Researcher: The target is a PqqD family protein from Gammaproteobacteria incertae sedis, with the sequence MKMDLDKTKYFFRIVPFNAEGEQISVIDVLENFSANELDAWLGTVVALADGQHTVQELFDHLGGHYEAGPPESFETTLGSVFDRLLEAEVIRLGDEQVELPEYLAVPFNLQERETAIESMVSDGYITQEHLTKH

The starting minibinder is PSAREELERLDRELREAHERFRASGATDEELAEELERVASAFIAALQRFENSEEVESEEDYEAIEEAREFFSEILPIIPLYFFQ

The predicted pose of the binder on its target:
């Protein structure tokens, strides 16, 4: 389903992510923290989804690389990327800046795994039942 | 140099800049700045070639499309290091 994207909104991750150079992956906490690699477009949006920027700011930053202005295909491509990430519940939009908990703010592969998971449980991000089923 | 020659030169430079940046582990700020500058020059050169009288053949249109697709692979990487 294609929705009109409100570019005045802030975009932010609602899943953990790994960052290894250019390679961005999302972490599925319900599937034993499995990593799913993303292509460059999806990965970049996820990596920048810290809740501190609006969708419009990202469009402007990327589109600014076109001297004569971005082509229509650019708008369609990036819009589609946002649609896919929103539909997959990898990111969410908000009216105001969002401060992410550390386990969503910092690449998961750079965190102490047990500490991050304890914080997720403490915050109610995951339940103890999820942990015992692996 | 012609629009075609300029685009071919910048294609090579963009690939080299990307490889240097990747080889640094994608963390070197100076190499990221170089990648951004070369990418911007590349897309400008593509737009100039595309609008030039040098474009003659079906091969030229296919090359333009391939170059645009290549730029689309590079463009999203740039903000990982400059977008605050």

Modeller: Every structure here, and every gain, loss or lack of change, is a computational estimate rather than a measurement.

Researcher: What does S72F do? This serine in binder helix 3 makes a backbone hydrogen bond to target W41.

Modeller: It is predicted to be neutral. F72 keeps that bond and nestles against target W41, F74 and T77, and binder P76 gains packing with target T44. Binder R48 loses its salt bridge to target E67, perhaps offsetting the gains. The starting design remains our reference, the best so far.

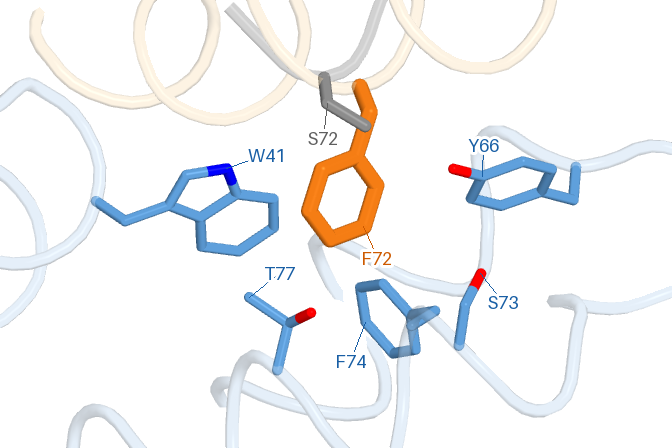
S72F beside target W41, Y66, F74 and T77, with the old side chain gray, the new one orange and target residues blue. Throughout, dashed lines are the polar contacts of just the one model drawn; only those that persist from model to model count as bonds in the text.

Researcher: And R22H/Q84H? R22 in binder helix 1 lies against target E22 in a salt bridge, while the binder's terminal Q84 grazes target H53.

Modeller: Computed binding is essentially unchanged, so the reference stands. Both histidines make only glancing contact with those partners, suggesting the salt bridge is dispensable.

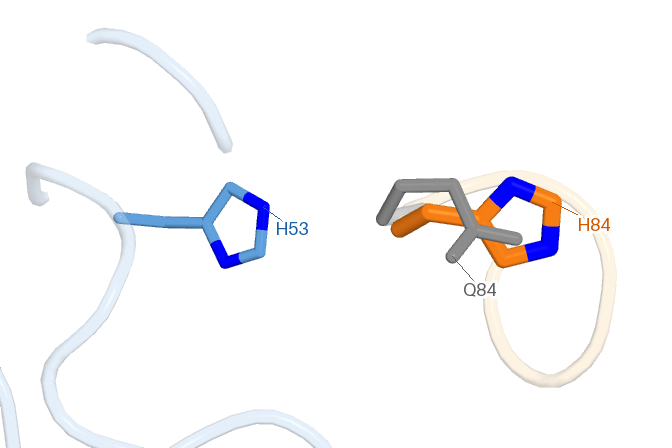
Q84H beside target H53.

Researcher: What about F82H, where binder helix 3 just brushes target H61?

Modeller: Predicted binding is weaker, and the mutant has no reliable placement on the target. So faint a contact doesn't explain the loss.

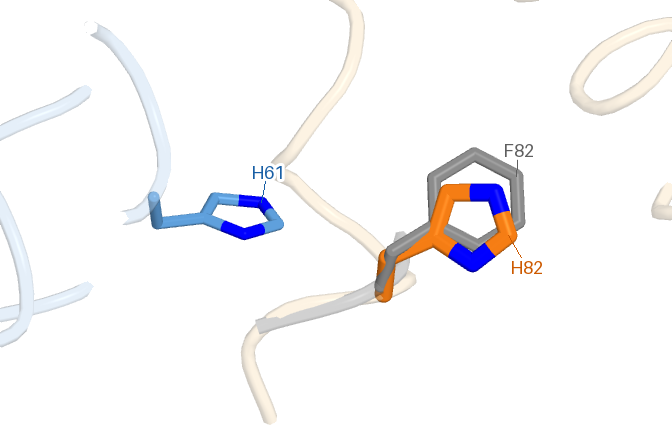
F82H beside target H61.

Researcher: I77 in binder helix 3 rests against target E22. How does I77A fare?

Modeller: The calculation strongly disfavors it and finds no convincing complex. Alanine is probably too short to cover the nonpolar stem of that glutamate.

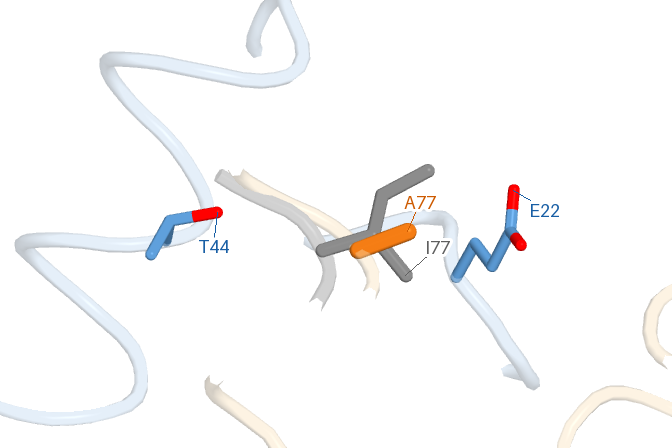
I77A with target E22 and T44.

Researcher: Next door, binder I78 leans on target H65. What happens with I78T?

Modeller: Computed binding goes down sharply, and the binder's position becomes uncertain. Threonine is branched like isoleucine but smaller and polar, so hydrophobic bulk may matter here.

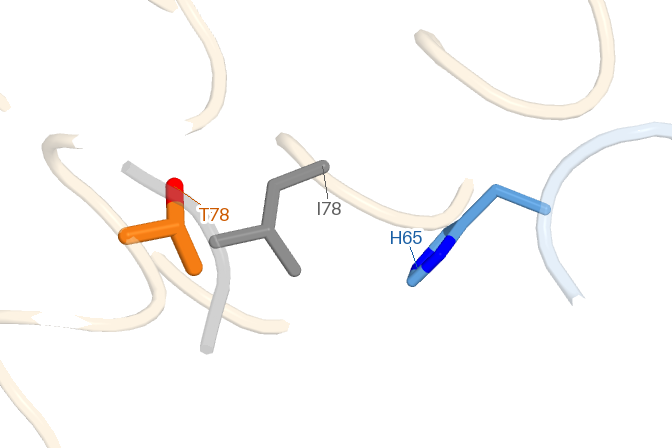
I78T near target H65, with the mutant laid onto the reference pose.

Researcher: Take I78R/P79F. Besides I78's contact with target H65, this involves binder P79, which sits against L48, H61 and L62 in the target's helices.

Modeller: The pair is predicted to be highly deleterious, with no trustworthy pose. Arginine puts charge at a hydrophobic position and phenylalanine may overfill proline's space, but their effects can't be separated.

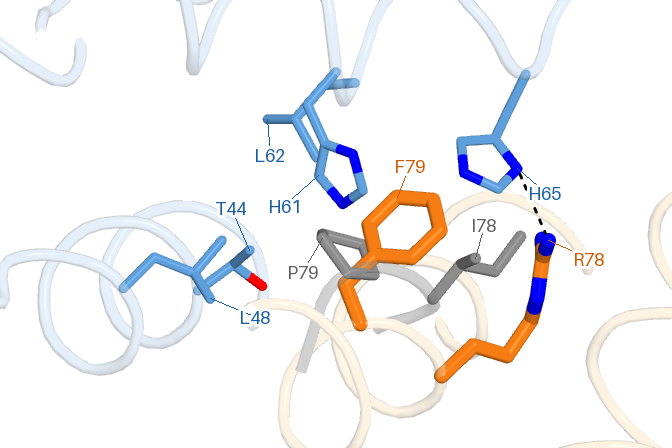
I78R/P79F with target T44, L48, H61, L62 and H65.

Researcher: Q47 in binder helix 2 skims the target loop from Y66 to G69. What does Q47K give?

Modeller: Much weaker predicted binding, and no settled arrangement of the chains. Those light contacts leave the reason unclear, though glutamine's amide can both donate and accept hydrogen bonds, whereas lysine's side chain only donates.

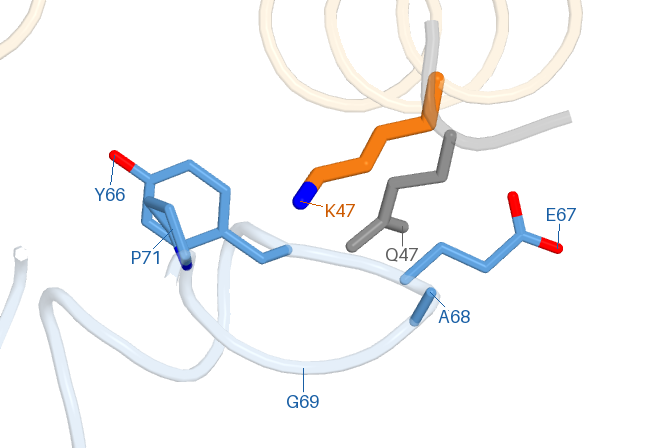
Q47K beside target Y66, E67, A68, G69 and P71.

Researcher: How about A26S/R68Y? A26, in a binder loop, touches target G21, and R68 in helix 3 hardly reaches target P71.

Modeller: Predicted binding is stronger, and this mutant becomes the reference. S26 lies against target E22 and hydrogen-bonds to it, while Y68 packs with target Y66 and P71. A hydroxyl suits a carboxylate, and an aromatic ring suits tyrosine and proline, so either swap or both could be responsible.

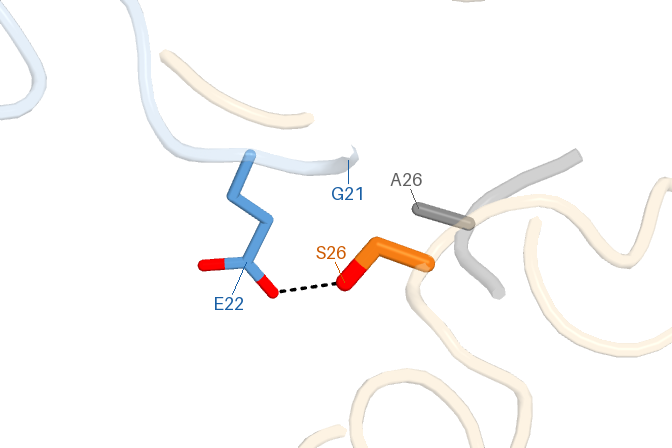
A26S beside target G21 and E22.

Researcher: On that reference, what about E30A/S72F? E30 in binder helix 2 has no lasting target contact, and S72 has its backbone bond to target W41.

Modeller: The combination is computed to be unfavorable. A30 makes no stable contact, while F72 keeps the bond and again meets target W41, F74 and T77. The contacts don't account for the drop.

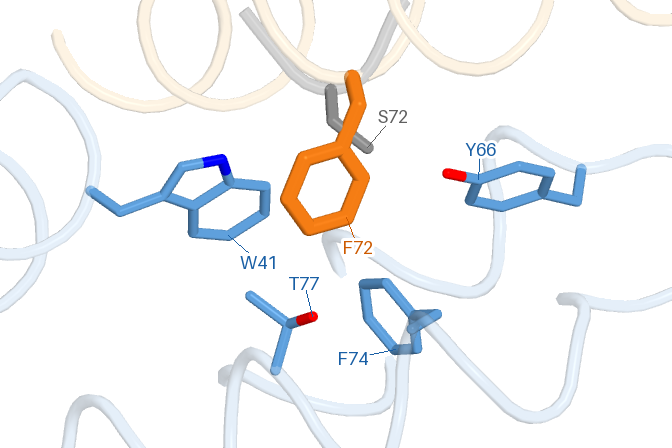
S72F with target W41, Y66, F74 and T77.

Researcher: Binder P76 in helix 3 fits against target A40, W41 and T44, with a backbone hydrogen bond to T44. What comes of P76F?

Modeller: Computed binding falls steeply, and no dependable pose emerges. Proline's compact ring probably fits where phenylalanine cannot, and it may also shape the binder's backbone.

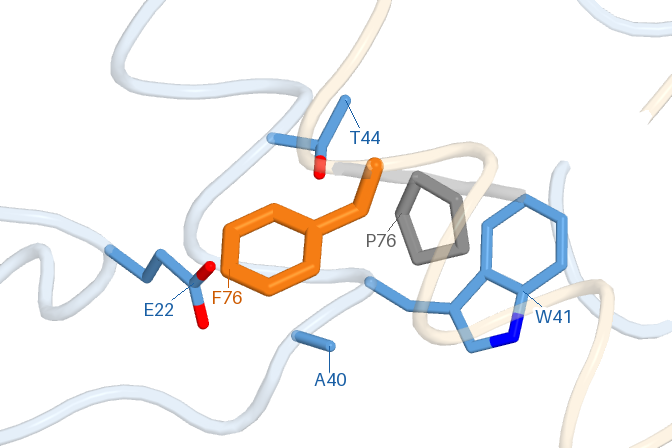
P76F among target E22, A40, W41 and T44.

Researcher: And A41E/S72F? A41 in binder helix 2 has no persistent target partner, while S72 is backbone-bonded to target W41.

Modeller: The calculation disfavors this mutant. E41 finds no steady partner, and F72 makes the same contacts as before, but binder Y68 loses target P71. That loss may contribute, though it can't be assigned to either swap.

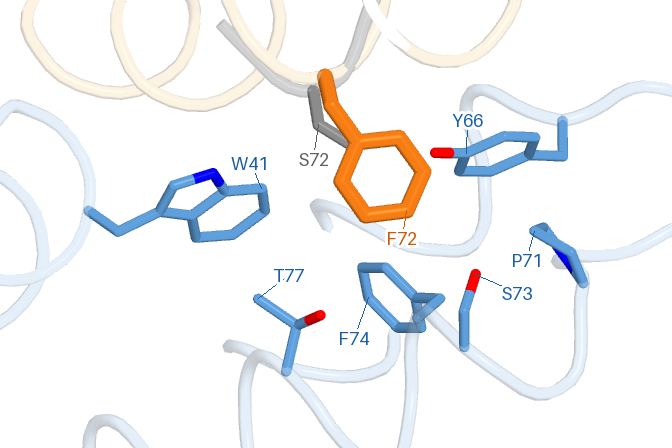
S72F with target W41, Y66, P71, S73, F74 and T77.

Researcher: What does I77A do with S26 and Y68 present? Binder I77 still rests on target E22.

Modeller: Predicted binding is again far weaker, without a credible complex. S26's hydrogen bond to the same glutamate apparently can't stand in for isoleucine.

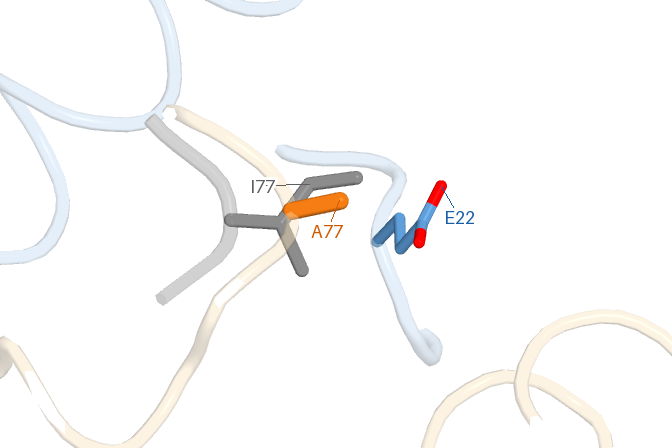
I77A beside target E22.

Researcher: E36Y/I78K changes two neighbors of target H65: E36 in binder helix 2 hydrogen-bonds to it, and I78 presses against it. What is the result?

Modeller: It is computed to be very unfavorable, and the pose is unresolved. Losing E36's bond could matter, as could the lysine. Every mutant so far with a polar or charged residue at binder position 78 has much weaker predicted binding, though only I78T isolates the position.

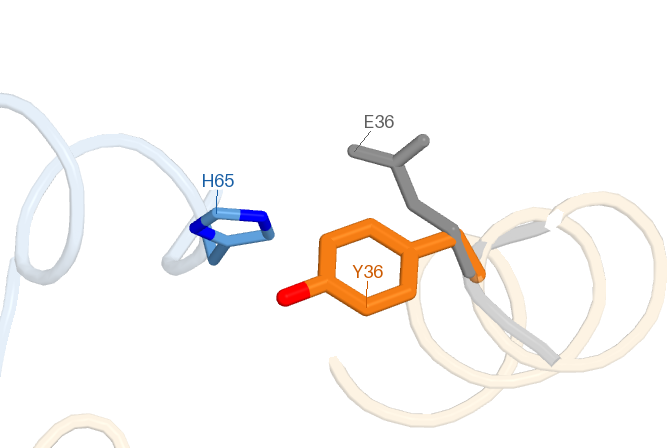
E36Y near target H65, with the mutant laid onto the reference pose.

Researcher: Consider Y68W/F83N. Binder Y68 contacts target Y66 and P71, and F83, late in helix 3, lies among target L48, H53, E57, L58 and H61.

Modeller: The calculation disfavors it heavily and can't place the binder with confidence. Asparagine would cover those leucines poorly, and tryptophan could crowd the tyrosine's site. Either might cause the decline.

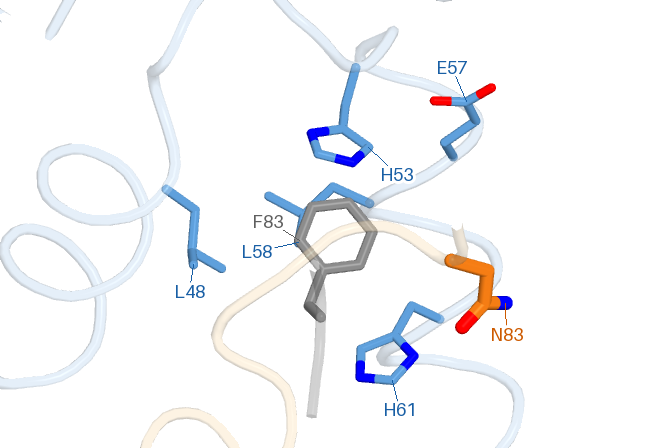
F83N with target L48, H53, E57, L58 and H61, the mutant laid onto the reference pose.

Researcher: What about A44M/Y68H? A44 in binder helix 2 touches target E67, and Y68 sits against target Y66 and P71.

Modeller: Computed binding goes down. M44 still touches target E67 and binder Q84 picks up target L48, but H68 holds no stable contact. Losing the tyrosine's packing is a plausible cause, although methionine may play a part.

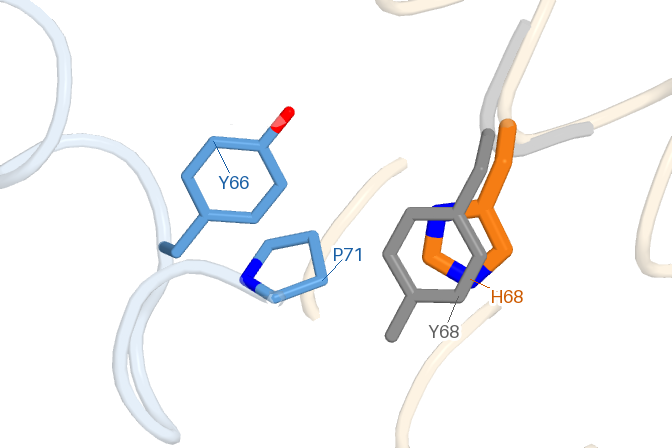
Y68H near target Y66 and P71.

Researcher: What does P79V do? The binder's proline contacts target L48, H61 and L62.

Modeller: It is predicted to be highly beneficial, and this mutant is the new reference. V79 keeps target H61 and L62 and trades L48 for T44. Binder L80 gains target I24, while binder L75 lets go of target W41 and F74, and binder I78 of target H65. Valine stays compact and nonpolar while restoring the backbone NH that proline lacks, which may let helix 3 settle differently.

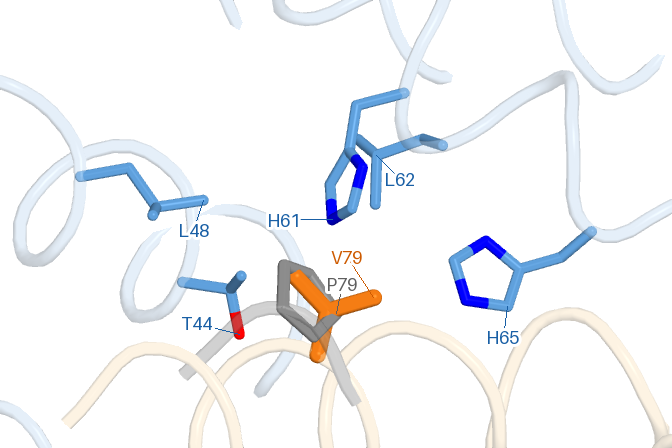
P79V among target T44, L48, H61, L62 and H65.

Researcher: From there, how does I77Q fare, given binder I77's packing against target E22?

Modeller: The swap is predicted to be deleterious. Q77 only grazes target E22, binder L75 loses target L62, and binder P76 no longer packs with target T44. Taken with I77A, this suggests the position needs both size and nonpolar character.

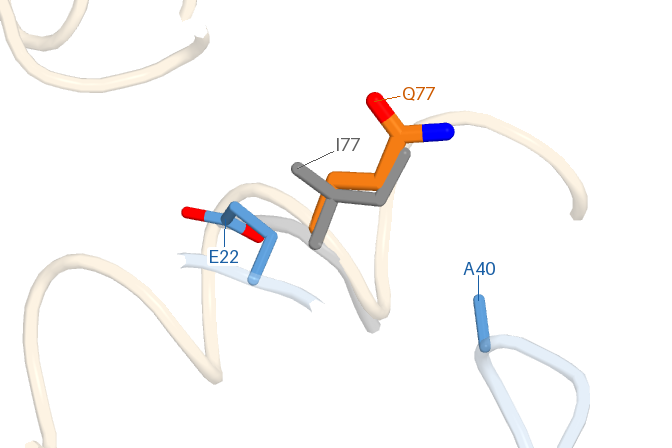
I77Q with target E22 and A40.

Researcher: And S26A/F42A? Binder S26 touches and hydrogen-bonds to target E22, while F42 in helix 2 has no consistent target contact.

Modeller: Predicted binding is much weaker. A26 still touches target E22 but loses the hydrogen bond, and binder I77 slips off that glutamate. Binder Q47 gains packing with target Y66, and A42 stays out of contact. The missing bond may matter, but F42 could also support the binder's fold, so the cause is unresolved.

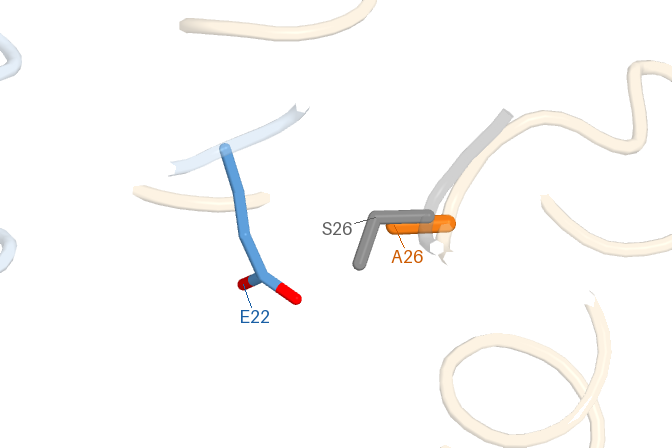
S26A beside target E22.

Researcher: Which design is best overall?

Modeller: A26S/R68Y/P79V, with a confidently modelled interface and far stronger predicted binding than the start. Its sequence is PSAREELERLDRELREAHERFRASGSTDEELAEELERVASAFIAALQRFENSEEVESEEDYEAIEEAYEFFSEILPIIVLYFFQ

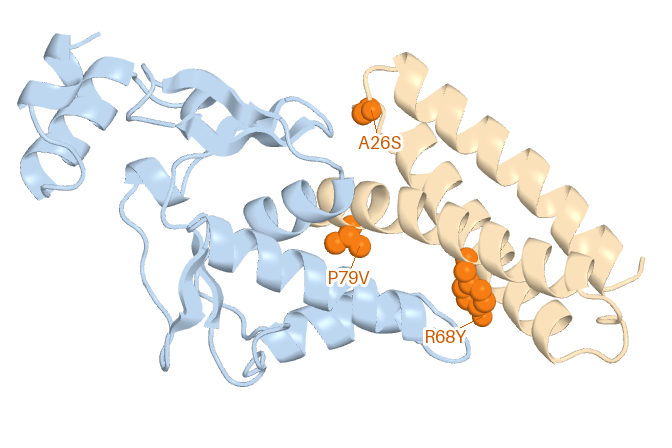
The final complex, with the target pale blue, the binder pale orange and side chains that differ from the start as orange spheres.

Researcher: What does this target want from a binder?

Modeller: The predictions favor a largely nonpolar face on binder helix 3. They prefer compact residues against the target's helices: proline at 76 for target A40, W41 and T44, and valine at 79 for target T44, H61 and L62. Binder F71, L75, L80 and F83 extend that face over target I24, L48, L62, H65 and Y66, though none is tested alone. Isoleucine is favored at 77, against target E22, and at 78, although I78's contact with target H65 is absent from the final model.

Around that face, the calculations favor binder S26, bonding to target E22, together with Y68, against target Y66 and P71. They also favor keeping binder Q47, which in the final model hydrogen-bonds to the backbone of target E67, A68 and G69.

They argue against smaller or polar residues at binder 77 and 78, a bulky ring at 76, lysine at 47 and histidine at 82. Extra packing from phenylalanine at 72 brings no predicted gain in any mutant that carries it.